The target is bacterial 6-carboxy-5,6,7,8-tetrahydropterin synthase.

Target sequence: MYRLGMRRKFSARHHLIGGDWGDENVEHSHNYQLELILEKKELDQHGFLVDIVEVEHHLDEVTAVFQGQYLNTLAAFEGINPSIERLANVIHDIFTKRLESFQLEALTVTIWEDDIAWTSYRATL

Starting nanobody, numbered sequentially: QVQLQESGGGLVQAGGSLRLSCAASGHTFSILTMGWFRQAPGKEREFVGAIYMFGPSASYADSVKDRFTISRDNAKNTVYLEMNNLKPEDTAVYYCAATETLPRKLSNEEDYQYWGQGTQVTVSS

In silico complex, binder last:
Amino acid sequence: MYRLGMRRKFSARHHLIGGDWGDENVEHSHNYQLELILEKKELDQHGFLVDIVEVEHHLDEVTAVFQGQYLNTLAAFEGINPSIERLANVIHDIFTKRLESFQLEALTVTIWEDDIAWTSYRATL
Amino acid sequence: QVQLQESGGGLVQAGGSLRLSCAASGHTFSILTMGWFRQAPGKEREFVGAIYMFGPSASYADSVKDRFTISRDNAKNTVYLEMNNLKPEDTAVYYCAATETLPRKLSNEEDYQYWGQGTQVTVSS
Repeated sequence: MYRLGMRRKFSARHHLIGGDWGDENVEHSHNYQLELILEKKELDQHGFLVDIVEVEHHLDEVTAVFQGQYLNTLAAFEGINPSIERLANVIHDIFTKRLESFQLEALTVTIWEDDIAWTSYRATL
Repeated sequence: QVQLQESGGGLVQAGGSLRLSCAASGHTFSILTMGWFRQAPGKEREFVGAIYMFGPSASYADSVKDRFTISRDNAKNTVYLEMNNLKPEDTAVYYCAATETLPRKLSNEEDYQYWGQGTQVTVSS
């Protein structure tokens, strides 16, 4: 199975609810790193998995949806913590639709909220 | 460019049911939110309900909660409005709306970028 990985950064703000999390209970920002891993069994006749430029445009458009947002105020996160796990799942759904014409075998979304912590969501397509 | 086309409107007796459809065409992969608004003669357009195109979350106006259900078929790029126990005050032109964003409040019509032509629903007493 061939894999292609691509990355983009975006910044967003949030706070944690439903507990005593100290400074995390107050609005703060993260510089997130988003990584896509696209999986296919075969390359095209030119030896490419996908058109990287086309995928880059999708990455730019999707990160723009979140850039500078206060995640807790988005209706998608109403009443829940916008954890990197939930963000990864939401972004995975968005890319599943956007990339459906690519006929991928699997798609993985990885979100880093800093240089230490990350989460990943993978599903076969 | 996204185009929206409503269908399924008509005349129905009070207490009856009706199912509206809204088919999206064009750049449908970029749509993140779809919803329904309605406008009765001489009144301002009002929110009925909306759904994210990912996950099960939906929001409804208080006046239709428990009587109306929004569902989606992402393969057909279609959103449905199932209307039950219809009342004469539900008589209106029903508009489908969509946006490429994640609105902070689903009822804010200014966040919706695309609108259908509308379909008439008339509930006789």

All structures, and all verdicts on whether a mutation helps, harms or preserves binding, are computed rather than measured.

Q: Is the S30N+Y52S+P103R mutant predicted to bind better than the starting nanobody?

A: No, it is predicted to be worse. Originally, binder S30 grazes target R98, Y52 packs against target A76, and P103 shares a backbone hydrogen bond with target A75. The mutant cannot be placed reliably, and no single mutation can be blamed.

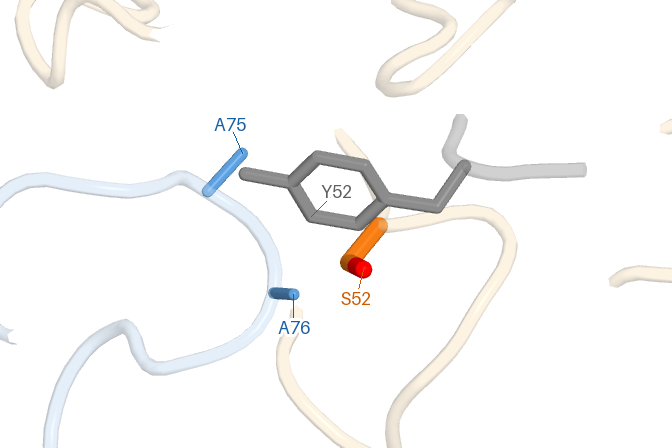
Y52S beside target A75 and A76, with the old side chain gray, the new one orange and target residues blue. These views use one predicted model apiece and draw its polar contacts as dashes; the discussion ignores those that don't recur across predictions.

Q: Is L102G a stronger or weaker binder than the running best?

A: Weaker, by prediction. In CDR3, L102 rests against target V65, F66 and L74. Glycine has no side chain to cover this hydrophobic patch, which probably explains why no dependable pose emerges.

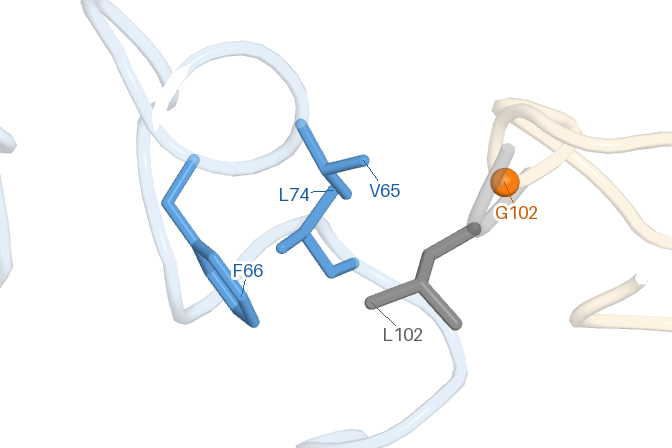
L102G laid onto the earlier pose, with target V65, F66 and L74.

Q: Suppose Y52V is swapped in. Would that be an upgrade?

A: Yes, a large predicted upgrade, and it is carried forward. Both residues at this CDR2 position lie against target A76, so the contacts do not explain the gain. Tyrosine's hydroxyl may be poorly suited to this nonpolar spot.

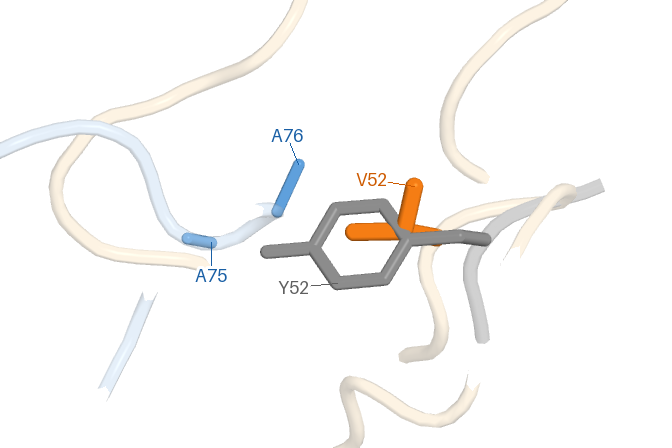
Y52V beside target A75 and A76.

Q: Can I make S57G without expecting to lose binding?

A: No, predicted binding drops. CDR2's S57 hydrogen-bonds to the backbone of target A75, which glycine only brushes. New packing between binder P56 and target A76 apparently fails to compensate.

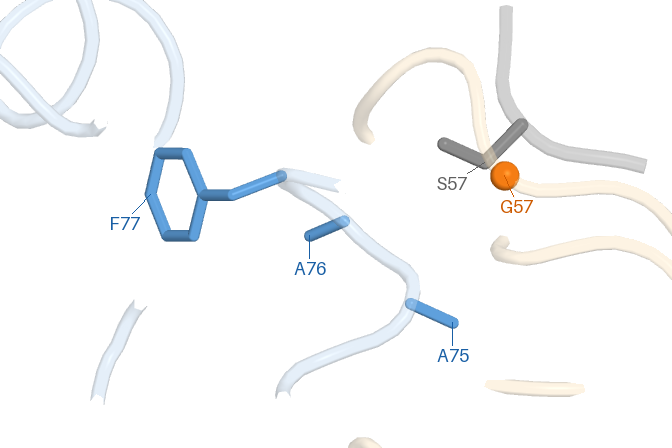
S57G with target A75, A76 and F77.

Q: In which direction does F54H push binding?

A: Downward, in the prediction. Histidine keeps this CDR2 position against target D93 and I94 and even adds a hydrogen bond to D93. That bond may not repay the cost of burying a more polar ring.

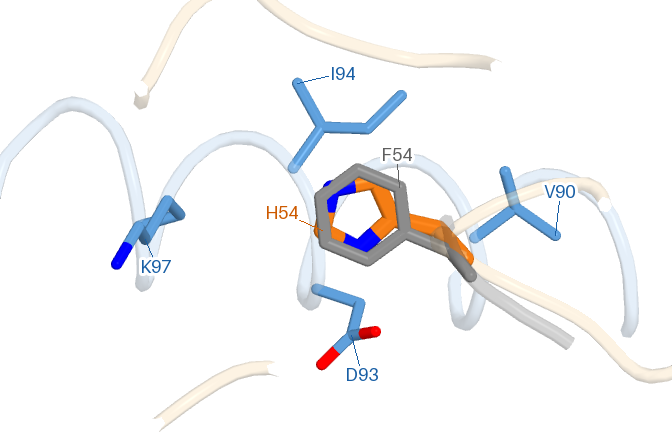
F54H with target V90, D93, I94 and K97.

Q: Does S57F outperform the running best?

A: No, it is predicted to underperform. Serine's hydrogen bond to the target A75 backbone gives way to packing against target A75 and E78. A hydrophobic ring beside a charged glutamate seems a poor exchange.

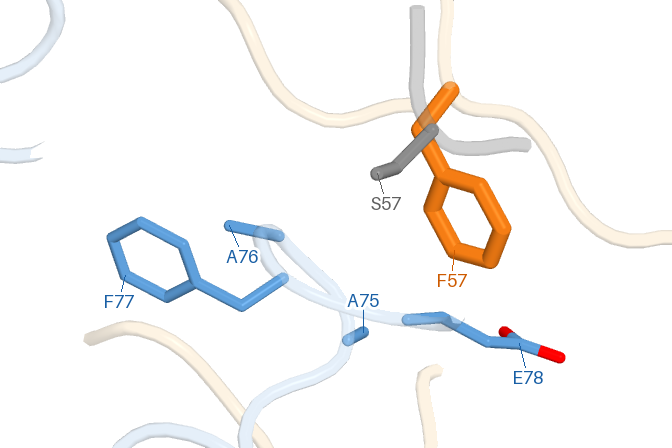
S57F with target A75, A76, F77 and E78.

Q: Is F54L predicted to be the better binder?

A: No, far worse. F54 lies against target D93 and I94, whereas the leucine mutant finds no convincing pose. Together with the histidine result, this suggests a need for a side chain both aromatic and hydrophobic.

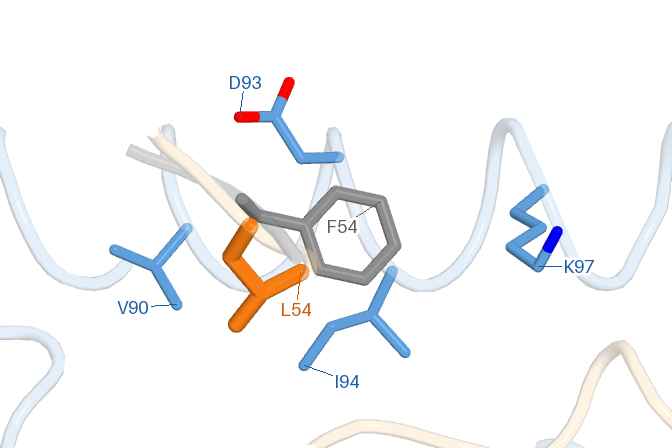
F54L with target V90, D93, I94 and K97.

Q: Is F29Y stronger or weaker than the running best?

A: Stronger, as modelled, so it joins Y52V. Either ring at this CDR1 position packs against target H58, K97 and R98. The contacts do not distinguish them, but a hydroxyl plausibly suits such polar, basic surroundings.

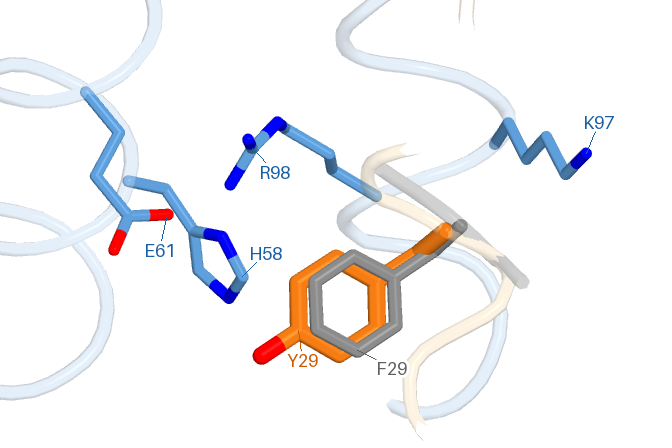
F29Y with target H58, E61, K97 and R98.

Q: Suppose I31W is swapped in. Is that an upgrade?

A: No, a large predicted downgrade. I31 in CDR1 has no lasting contact with the target, yet the mutant cannot be positioned with confidence. The bulky tryptophan may disturb a loop whose neighboring residues do make contact.

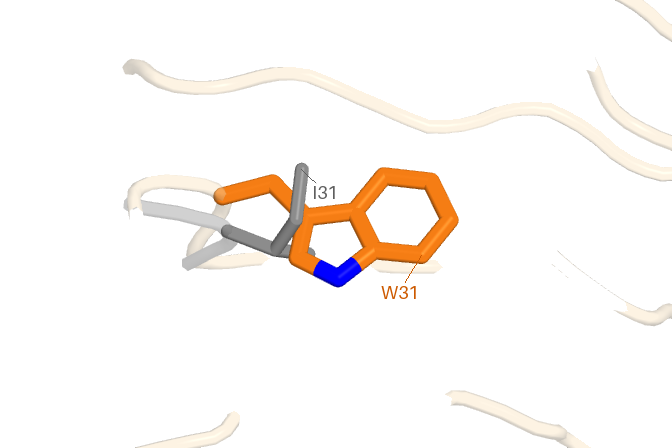
I31W, with no target residue close enough to draw.

Q: Can I make V52F+S57P+P103I without expecting to lose binding?

A: Yes, predicted binding improves, and all three are kept. Binder V52 by now only grazes target A76, while F52 packs against both A75 and A76. P57 gives up serine's hydrogen bond, and I103 retains the backbone bond to target A75.

Nearby, binder F54 and P56 gain contact with target A76, and the backbone of binder G55 hydrogen-bonds to target D93. CDR2 may be settling in a way that offsets the lost bond, but no one mutation can be credited.

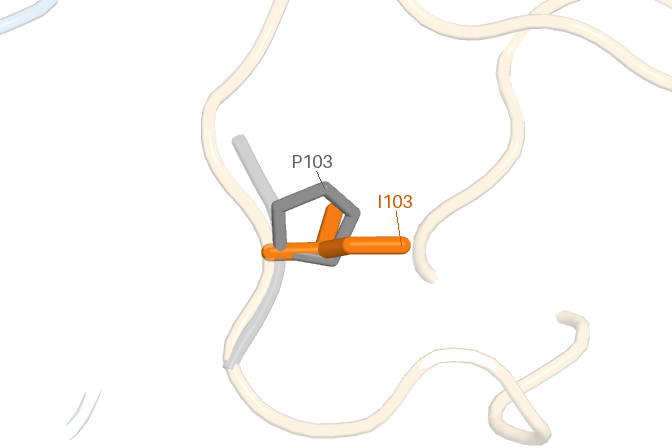
P103I, with no target residue close enough to draw.

Q: In which direction does L106F push binding?

A: Nowhere much: predicted binding stays put, and the mutation is not kept. Both residues at this CDR3 position rest on target A75. Elsewhere, binder F52 trades target A75 for V90, binder F54 trades target A76 and V90 for K97, and binder Y29 also picks up K97.

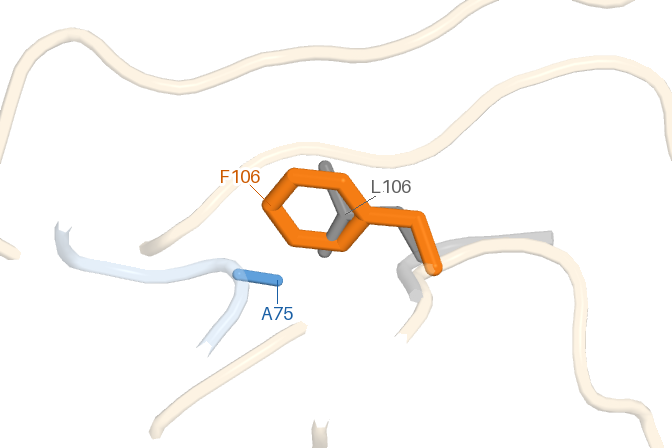
L106F beside target A75.

Q: Does R104T outperform the running best?

A: No, they are predicted to perform alike, so R104 stays in CDR3. Threonine keeps the packing against target T73 but loses the hydrogen bond to it, suggesting that this bond contributes little.

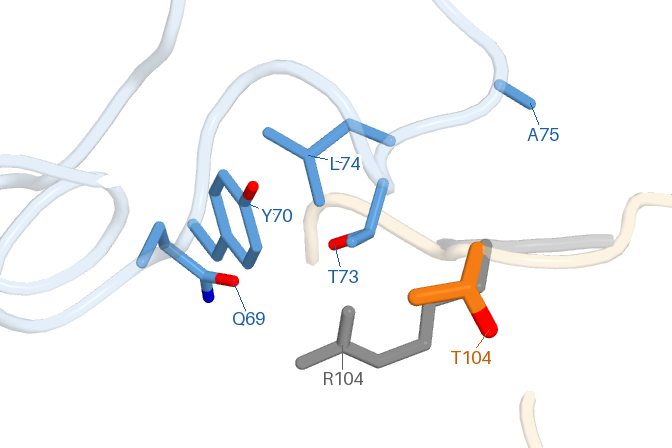
R104T with target Q69, Y70, T73, L74 and A75.

Q: Is H27F+G55R+L106Y predicted to be the better binder?

A: No, much worse. Binder position 27 has no stable contact either way, and 106 stays on target A75. R55 hydrogen-bonds to target N89 in place of glycine's backbone bond to target D93.

Other contacts shift too. Binder Y29 moves from target H58 to E61, binder F52 moves from target A75 to V90, S30 bonds to target R98, and L32 loses target I94. Arginine may unseat the interface where glycine fits, though its effect is not isolated.

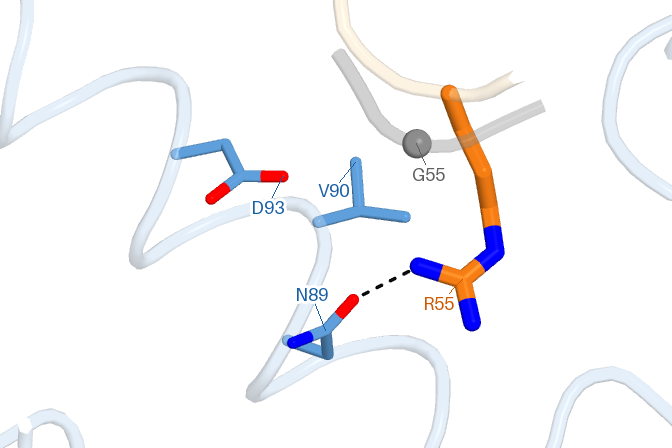
G55R with target N89, V90 and D93.

Q: Is Y29D+F54K+I103L stronger or weaker than the running best?

A: Far weaker, by prediction, with no trustworthy pose. Beforehand, Y29 lies against target H58 and R98, F54 covers target A76, V90, D93 and I94, and I103 bonds to the target A75 backbone. Replacing two packed rings with charges is a likely cause, although the three effects cannot be separated.

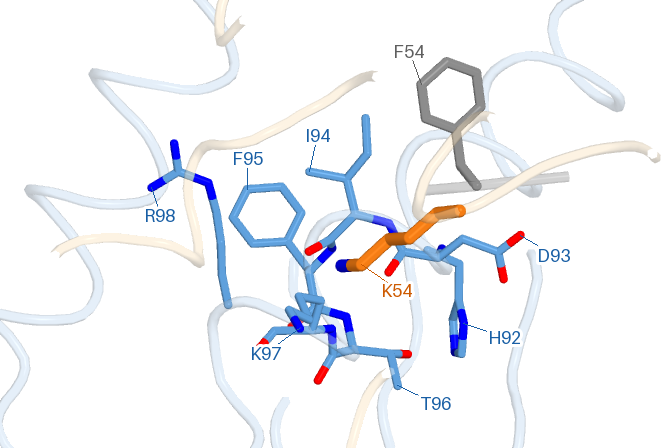
F54K laid onto the earlier pose, with target residues H92 through R98.

Q: Suppose Y29K is swapped in. Would that be an upgrade?

A: No, a predicted downgrade. Lysine keeps target R98 and hydrogen-bonds to target S101, but loses target H58. The binder's framework residues N74 and N77 also lose their hydrogen bonds to target K97. A positive charge probably suits this basic patch less well than a ring does.

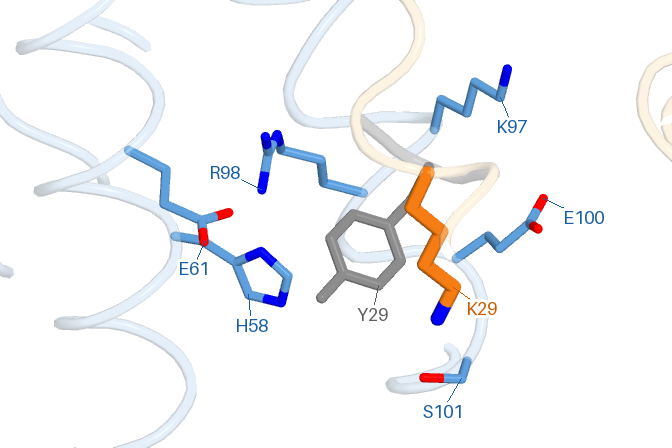
Y29K with target H58, K97, R98 and S101.

Q: Can I make T99V+E100T+L106F without expecting to lose binding?

A: Yes, predicted binding improves, and these CDR3 mutations are kept. Before and after, binder position 99 has no consistent contact, 100 skims target V65, and 106 rests on target A75. Binder P56 gains target I80, F52 trades target A75 for V90, and F54 trades target A76 and V90 for K97.

L106F alone produces those same trades without a gain. The benefit therefore seems to need T99V, E100T or both, though their own contacts do not explain it.

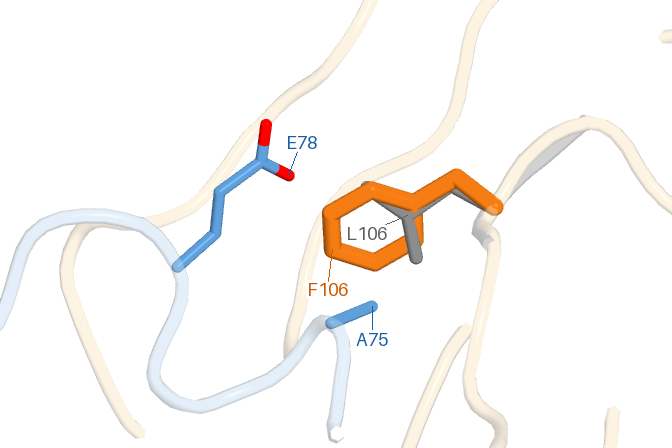
L106F with target A75 and E78.

The overall best design carries F29Y+Y52F+S57P+T99V+E100T+P103I+L106F. It is predicted to bind far better than the start, with a confidently modelled interface.

Final sequence: QVQLQESGGGLVQAGGSLRLSCAASGHTYSILTMGWFRQAPGKEREFVGAIFMFGPPASYADSVKDRFTISRDNAKNTVYLEMNNLKPEDTAVYYCAAVTTLIRKFSNEEDYQYWGQGTQVTVSS

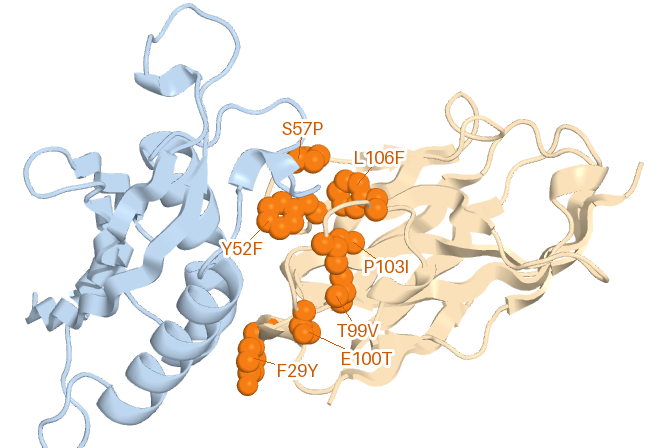
The final complex, with the target pale blue, the binder pale orange and side chains that differ from the start as orange spheres.

The predictions favor hydrophobic coverage of the target's helices and adjoining loop. Binder L102 covers target V65, F66 and L74, L32 bridges target V65 and I94, and phenylalanine at 54 lies against target D93, I94 and K97. Tyrosine is preferred at binder 29, beside target H58 and R98. At 52, nonpolar residues fare best: valine, or phenylalanine in company with P57 and I103. Binder P56 and P57 end up against target I80.

Hydrogen bonds from the CDR3 backbone to target A75, and from binder N74 and N77 to target K97, complete the favored interface, while binder 104 and 106 tolerate some change. The predictions argue against charge at binder 29, glycine at 102, tryptophan at 31, glycine or phenylalanine at 57, and replacing F54, even for an extra hydrogen bond.